# Shaping an antibody Fv against plastocyanin

The target is plastocyanin from Synechococcus elongatus: QTVAIKMGADNGMLAFEPSTIEIQAGDTVQWVNNKLAPHNVVVEGQPELSHKDLAFSPGETFEATFSEPGTYTYYCEPHRGAGMVGKIVVQ

The starting Fv, numbered sequentially along each chain: VH: QVQLVQSGAEVKKPGSSVKVSCKASGGNFNNAYISWVRQAPGQGLEYLGYIVLGTGYPNYNEKFKGRVTITADKSTSTAYMELSSLRSEDTAVYYCARHDIPETPYDDPIFVWGQGTMVTVSS VL: DVVMTQSPLSLPVTLGQPASISCRSSQSLLKSNGNIALNWFQQRPGQSPRRLIYKGSNRVSGVPDRFSGSGSGTDFTLKISRVEAEDVGVYYCMQEYKSPFTFGQGTKLEIK

A model of the two together, with the target as the first chain:
């Protein structure tokens, strides 16, 4: 199925919301540009799952489908130093 | 209201470097990005890259990656573009342009240009 | 890279007559939030560019209403309903869909 993650929390923190999710293999993650743009998503070691282009406008989305079980760590490049990181556990 | 003032014209020799400044006044410096665009004499506009002012995060046109460095100094509200290994074809007017980052999908963000900086590369 | 192609590159127009400039992108400029990532700029002789149109069809505050933008997907048009002497200059379309942002070649508008 599709699981949504906000880029920039509703409270105005530089965070993915939720920051950790568990999904099944074959599920799709949708990142939604929410607050404190710009954002991107770099999934460590996984260029095909990453979206390097920055999203500037609220409401922009991009998606990735996770086919292989494992634990995936990702971050927002502009905001990595502020702790904007996430984790996806694929069962 | 929002204004961008660039540094003055420069004459450079091939192989050297140039660093152009772009001082922003007005608006919220942290909620914007600055693009750098050049225009060779009689030619169109060519995009070099940008910097997100709040984070200092740059993005470069791959054509210029390795020769262009874009930075910002929050304390002086100034962005910089440095171009190295200059060639005669780098002779151009270099513009900075400020883009405000929208807070909603309905915002009309500000987009303004600096006055331009002529960089002449000649032997 | 997204390629932006303008036509015509040279546009002589009689004062008071309409002008139309076409811009075509190599891929759709429609963002997932419904916004069209296309801008139109005017550069008068000896001046910095200024933005006329954003999001494909929205006129920037202070731009005369004789300027209008339209288009869908990959085909975009800038229209000037009645050309005035102050409209002389070069007009550029620019995409902000993805980096690197790219411009059309420019259309030089002249009074004939």
């Amino acid at each position: 199925q599709t699981v949504a993650i906000k880029m920039g929390a509703d409270n105005g923190m530089l965070a993915f919301e939720p920051s950790t999710i568990e999904i099944q293999a074959g599920d799709t993650v949708q990142w939604v540009n929410n607050k404190l743009a710009p954002h991107n998503v770099v999934v460590e070691g996984q260029p095909e799952l990453s979206h390097k282009d920055l999203a500037f406008s609220p409401g922009e989305t991009f998606e990735a489908t996770f086919s292989e079980p494992g634990t995936y760590t990702y971050y927002c490049e502009p905001h990595r130093g502020a702790g904007m990181v996430g984790k996806i556990v694929v069962q | 209201q929002v204004q961008l003032v660039q540094s003055g014209a420069e004459v450079k020799k091939p192989g050297s470097s140039v660093k152009v400044s772009c001082k922003a006044s007005g608006g919220n410096f942290n909620n914007a990005y600055i693009s750098w665009v050049r225009q060779a004499p009689g030619q169109g506009l060519e995009y070099l890259g940008y910097i997100v002012l709040g984070t200092g995060y740059p993005n470069y046109n791959e054509k210029f990656k390795g020769r262009v460095t874009i930075t910002a100094d929050k304390s002086t509200s100034t962005a910089y573009m440095e171009l190295s290994s200059l060639r005669s074809e780098d002779t151009a007017v270099y513009y900075c342009a400020r883009h405000d980052i929208p807070e909603t999908p309905y915002d009309d963000p500000i987009f303004v240009w600096g006055q331009g900086t002529m960089v002449t590369v000649s032997s | 890279d997204v390629v932006m192609t303008q036509s015509p590159l040279s546009l002589p127009v009689t004062l008071g007559q309409p002008a139309s400039i076409s811009c075509r992108s190599s891929q759709s400029l429609l963002k997932s939030n419904g916004n069209i990532a296309l801008n139109w700029f005017q550069q008068r002789p000896g001046q910095s560019p200024r933005r006329l149109i954003y999001k494909g069809s929205n006129r920037v505050s202070g731009v005369p209403d004789r300027f209008s933008g339209s288009g869908s997907g990959t085909d975009f048009t800038l229209k000037i309903s009645r050309v005035e002497a102050e409209d002389v200059g070069v007009y550029y379309c620019m995409q902000e869909y993805k980096s690197p942002f790219t411009f059309g070649q420019g259309t030089k508008l002249e009074i004939k």

Every structure and outcome here is a model's prediction, not an experimental finding.

## The VH loops

What happens with V to L at position 52, in CDR-H2 of VH? The mutation is computed to be favorable and joins the running best. Valine touches only target P38, whereas leucine also reaches L54, F56 and P78, although VH T55 loosens from target P78 and H79. The extra carbon probably fills this nonpolar patch better.

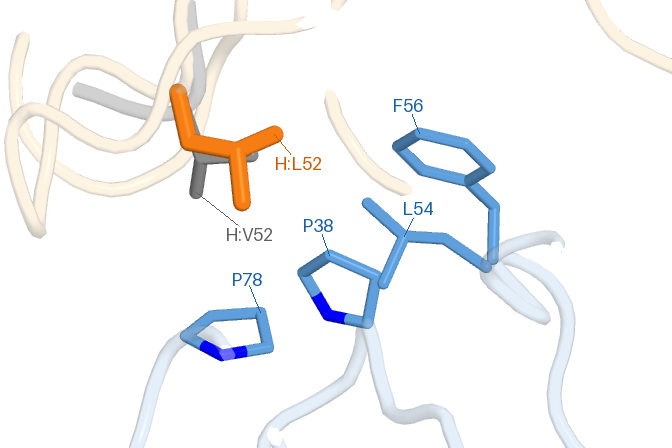
V to L at VH position 52, with the old side chain gray, the new one orange, and target P38, L54, F56 and P78 blue. Dashes in these pictures mark polar contacts in a single prediction; the description keeps to bonds found in a majority of the models.

What about N to T at position 28, H to Q at position 99 and I to Y at position 101, all in VH? Together they are computed to be slightly unfavorable. Only position 101, in CDR-H3, steadily touches the target, where tyrosine adds P38 and F56 to A37. VL gains contact with target D53, but VH P102 and VL N33 lose target S57, which may offset the gains.

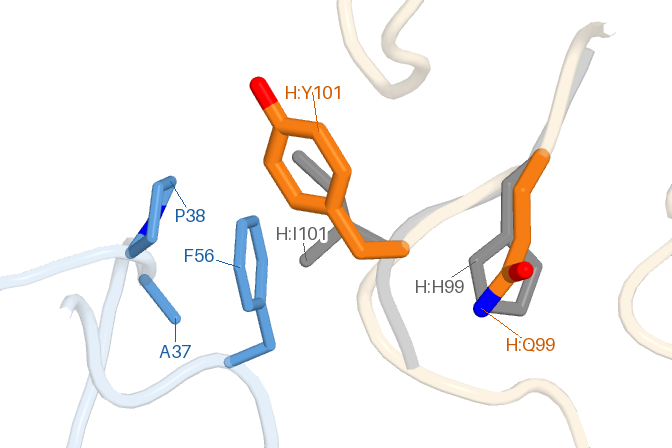
I to Y at VH position 101 and H to Q at 99, with target A37, P38 and F56.

Suppose I to Y at VH position 101 comes instead with Y to F at VH position 57? The pair is computed to be neutral. Phenylalanine still lies against target L54, E77 and P78 but lacks the hydroxyl that bonded to E77. VH Y101 trades target A37 for P38 and F56, and both S57 contacts go again.

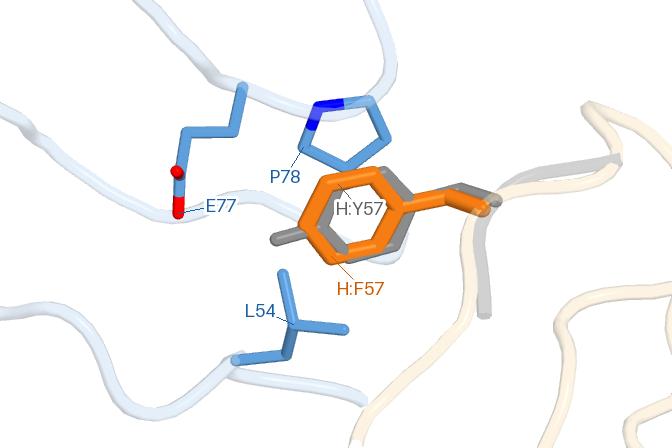
Y to F at VH position 57, beside target L54, E77 and P78.

What does I to Y at VH position 101 do alone? Its computed effect is neutral. The ring spans target A37, P38 and F56, and VL S99 gains a backbone hydrogen bond to target D53. Losing the same contacts with target S57 plausibly cancels the benefit.

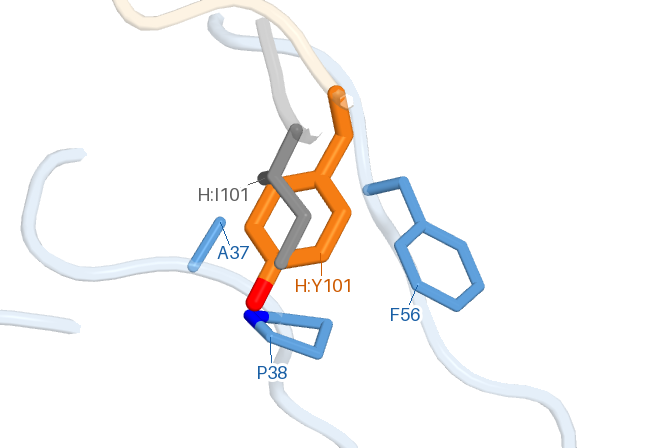
I to Y at VH position 101, beside target A37, P38 and F56.

And Y to F at VH position 57 alone? This too is computed to be neutral. The hydrogen bond to target E77 disappears while the packing stays, suggesting that the ring matters more than its hydroxyl.

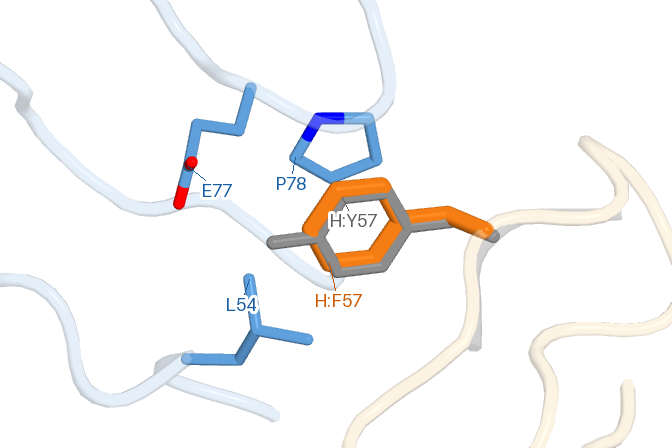
Y to F at VH position 57, with target L54, E77 and P78.

How does N to T at VH position 28 fare by itself? The round comes out neutral in the computation. Neither side chain at this CDR-H1 position holds on to the target. Elsewhere VH I101 gains target F56 and VL S99 gains target D53, to no evident advantage.

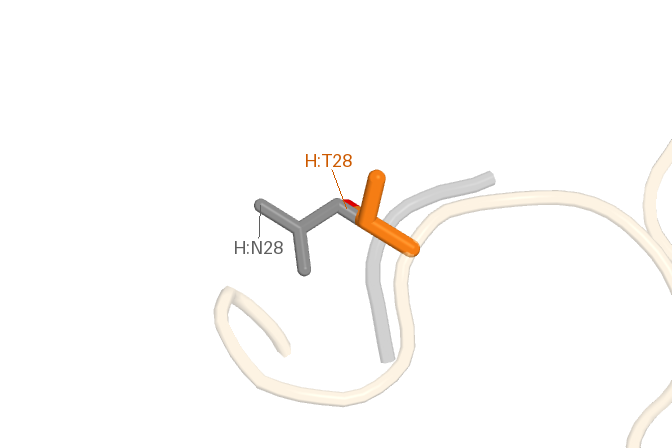
N to T at VH position 28, with no target residue close enough to draw.

## The tip of CDR-H3

What follows from E to D at position 103 and P to E at position 105 in VH? The pair is computed to be slightly unfavorable. Either acid at 103 only grazes target P58, while glutamate at 105 gives up proline's light touch on target S57 and P58. VH I101 and T104 gain packing, but VH P102 and VL N33 let go of target S57, possibly because the loop shifts.

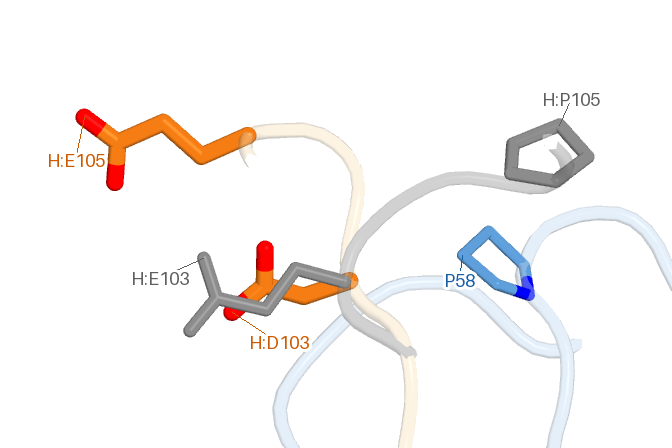
P to E at VH position 105 and E to D at 103, near target P58, with the old binder laid onto the new pose.

What if VH takes I to Y at position 101, T to S at position 104 and P to E at position 105? The computed result is unfavorable. Tyrosine moves from target A37 to P38 and F56, while positions 104 and 105 lose their faint contact with target S57 and P58. Both firmer S57 contacts vanish too, perhaps outweighing new ones with target L36, D53 and P78.

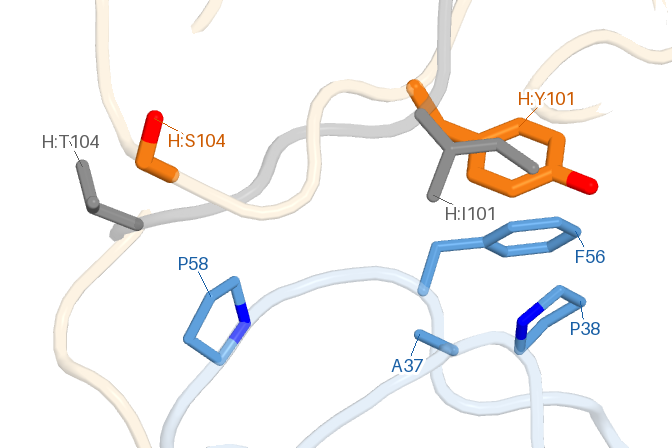
I to Y at VH position 101 and T to S at 104, with target A37, P38, F56 and P58.

## CDR-H2 and the other loops

What does T to Q at VH position 55 bring? It is computed to be unfavorable. Threonine only brushes target P78 and H79, whereas glutamine packs against H79 and hydrogen bonds to it. These contacts do not explain the outcome, though a flexible polar side chain may be costly to pin down.

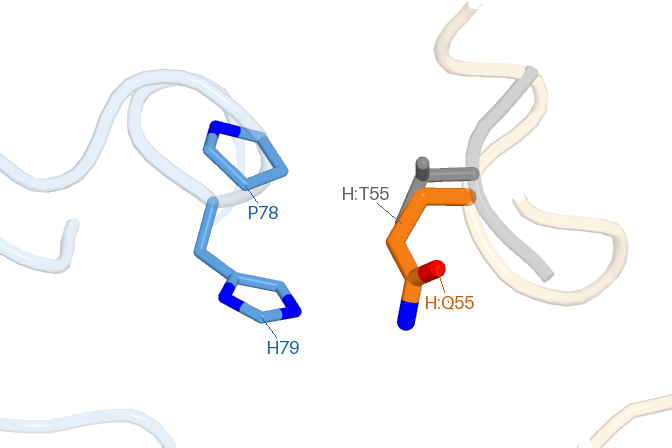
T to Q at VH position 55, beside target P78 and H79.

How about Y to R at VH position 33 with N to Q at VL position 33? The combination is computed to be neutral. Arginine rests on target F56 as tyrosine did. In CDR-L1, glutamine swaps hydrogen bonds to target S57 and the P58 backbone for one to the G59 backbone. Gains elsewhere, at target P38, D53 and P78, may compensate.

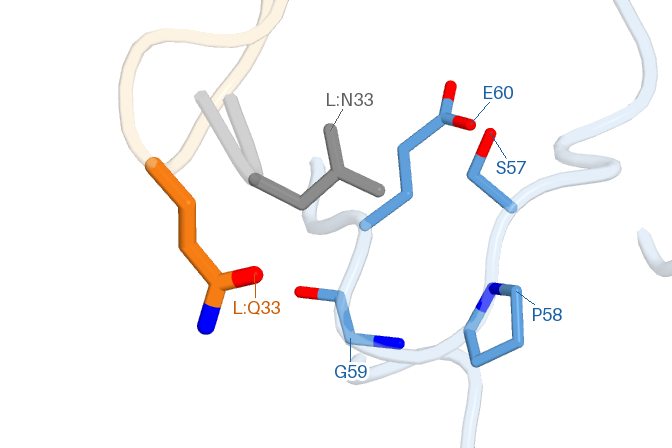
N to Q at VL position 33, with target S57, P58, G59 and E60.

What comes of pairing Y to F at position 57 with H to Q at position 99 in VH? The pair is computed to be favorable, and both join VH L52 in the running best. Phenylalanine again keeps its packing without the bond to target E77, and position 99 has no lasting target contact before or after. Since VH F57 alone was neutral, glutamine seems to help in this setting, perhaps by shaping CDR-H3, but the contacts do not show how.

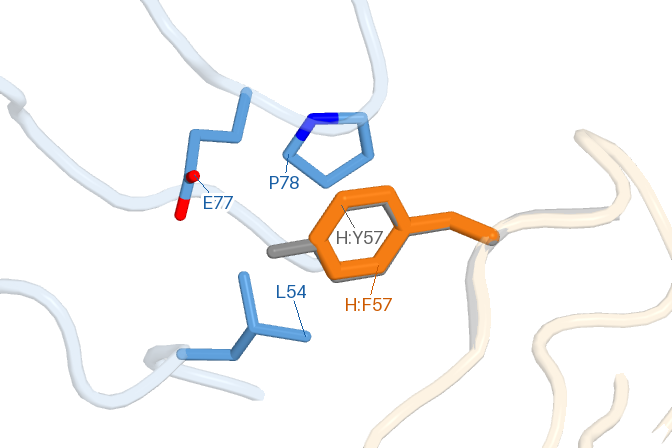
Y to F at VH position 57, against target L54, E77 and P78.

On this background, what do N to T at position 28 and I to Y at position 101 in VH do? They are computed to be unfavorable. Position 28 stays off the interface, while tyrosine adds target P38 and F56. VH P102 and VL N33 again release target S57, a likely cost.

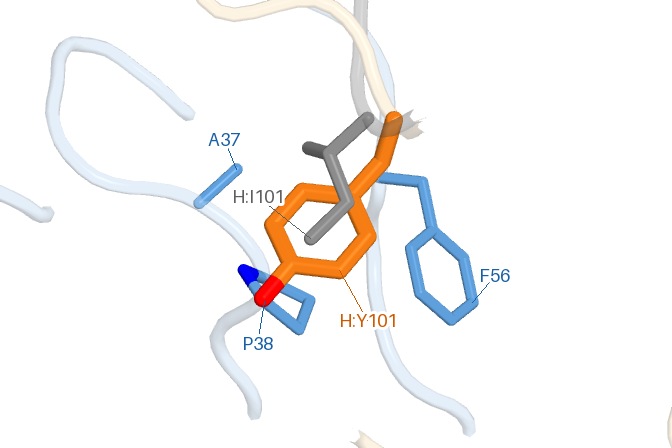
I to Y at VH position 101, near target A37, P38 and F56.

What about L to V at VH position 52 with K to N at VL position 98? This round is computed to be unfavorable. Valine loses target L54 and P78, and VL S32 loses contacts with target T61, while either residue at VL 98 just skims target D53. The shorter side chain at 52 is the likelier cause given the first round, though it is not isolated here.

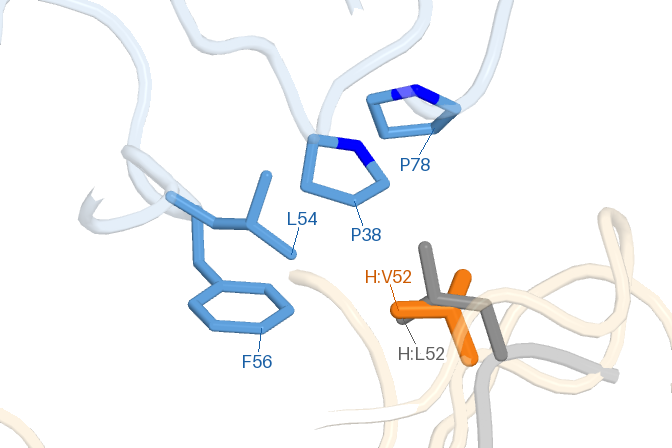
L to V at VH position 52, with target P38, L54, F56 and P78.

## CDR-H3 and its surroundings

Suppose we combine N to S at VH position 30, I to Y at VH position 101 and G to A at VL position 56? The computed effect is unfavorable. Only position 101 engages the target, exchanging A37 for P38 and F56. VL N33 loses its hydrogen bond to target S57, which may contribute.

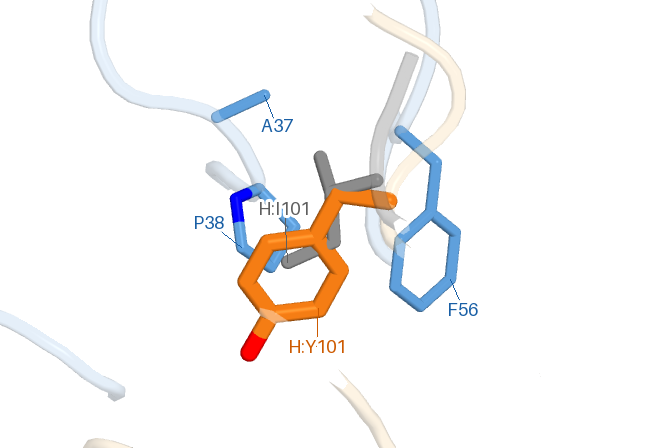
I to Y at VH position 101, alongside target A37, P38 and F56.

How does I to Y at VH position 101 fare alone, now that VH carries F57 and Q99? Earlier neutral, it is now computed to be unfavorable. The ring leaves target A37 for P38 and F56, and both contacts with target S57 drop away. Its value evidently depends on the surrounding sequence.

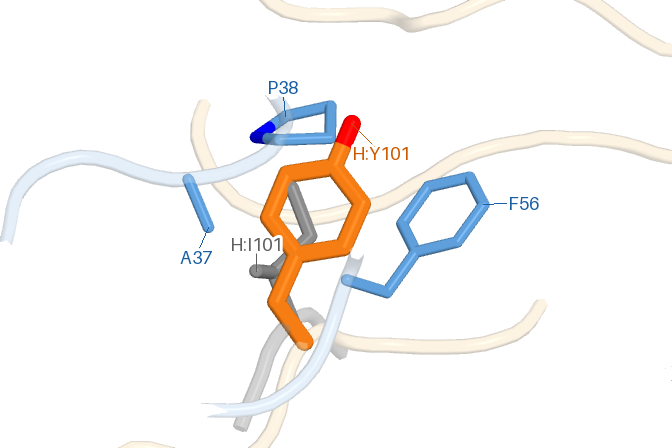
I to Y at VH position 101, with target A37, P38 and F56.

And E to D at position 103 with P to E at position 105 in this VH? This time the pair is computed to be neutral. Proline's packing on target P58 gives way to glancing contact with S57, P58 and G59, and position 103 stays marginal. No contacts are lost elsewhere, which may explain the milder result.

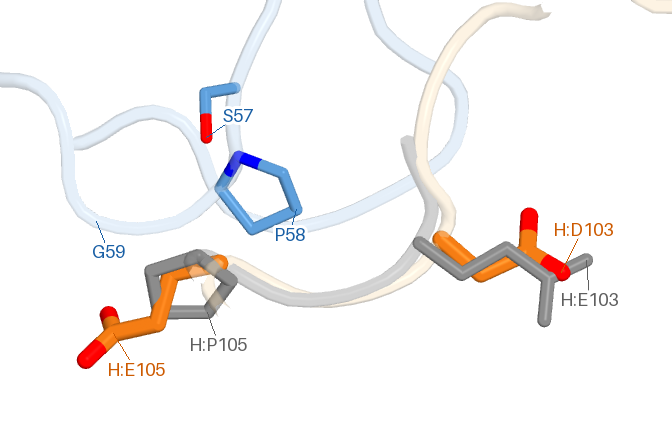
P to E at VH position 105 and E to D at 103, near target S57, P58 and G59.

What if VH takes F to Y at position 57, I to F at position 101 and D to S at position 107? The set is computed to be unfavorable. Tyrosine regains the bond to target E77 but leaves L54, phenylalanine trades target A37 for P38 and F56, and position 107 stays out of contact. VH L52 also loses target L54 and F56, so poorer packing there is a plausible cause.

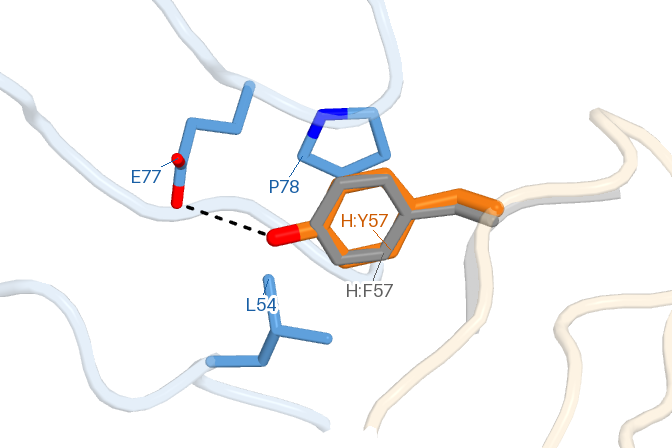
F to Y at VH position 57, beside target L54, E77 and P78.

What about A to G at position 32, I to Y at position 101 and I to R at position 110 in VH? They are computed to be slightly favorable, and all enter the running best. Tyrosine again trades target A37 for P38 and F56, but now the S57 contacts survive. Positions 32 and 110 make no stable target contact; they may help the loop accommodate the ring, but no single mutation can take the credit.

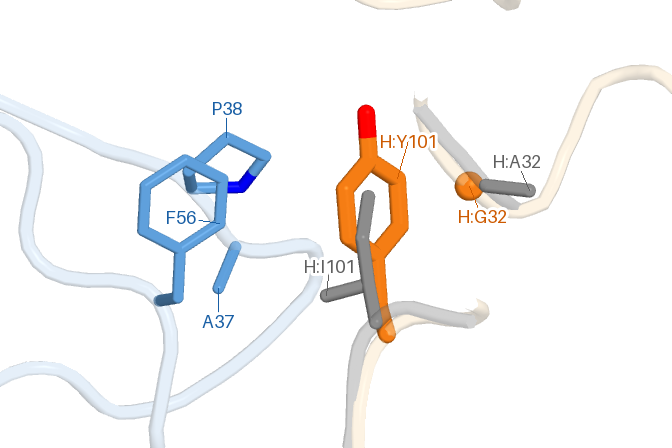
I to Y at VH position 101 and A to G at 32, with target A37, P38 and F56.

## The whole interface

The overall best carries VH G32, L52, F57, Q99, Y101 and R110, with VL unchanged. It is computed to be far more favorable than the start, with moderate confidence in the predicted interface.

Its sequence: VH: QVQLVQSGAEVKKPGSSVKVSCKASGGNFNNGYISWVRQAPGQGLEYLGYILLGTGFPNYNEKFKGRVTITADKSTSTAYMELSSLRSEDTAVYYCARQDYPETPYDDPRFVWGQGTMVTVSS VL: DVVMTQSPLSLPVTLGQPASISCRSSQSLLKSNGNIALNWFQQRPGQSPRRLIYKGSNRVSGVPDRFSGSGSGTDFTLKISRVEAEDVGVYYCMQEYKSPFTFGQGTKLEIK

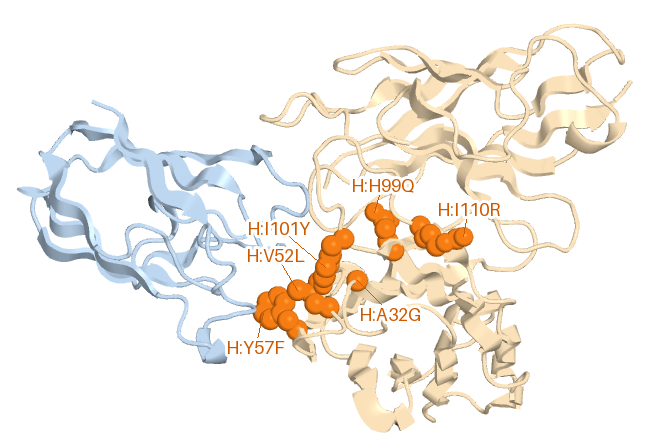
The final complex, with the target pale blue, the binder pale orange and the mutated side chains as orange spheres.

So what does plastocyanin want from a binder? The predictions favor nonpolar cover over target P38, L54, F56 and P78: leucine rather than valine at VH 52, with aromatic rings at VH 33, 50 and 57. The hydroxyl at 57 is dispensable, and arginine at 33 is tolerated in one pairing. Off the interface, VH Q99 is favored alongside VH F57.

Along target S57 to T61, the favored design is more polar. VL K31 forms a salt bridge with target E60, VL S32 hydrogen bonds to target T61, and VL N33 and N35 bond to target S57, while VH P102 and P105 rest on target P58.

The predictions argue against glutamine at VH 55, despite its added hydrogen bond. They favor tyrosine at VH 101 only together with VH G32 and R110, where the ring reaches target P38 and F56 without costing the hold on S57.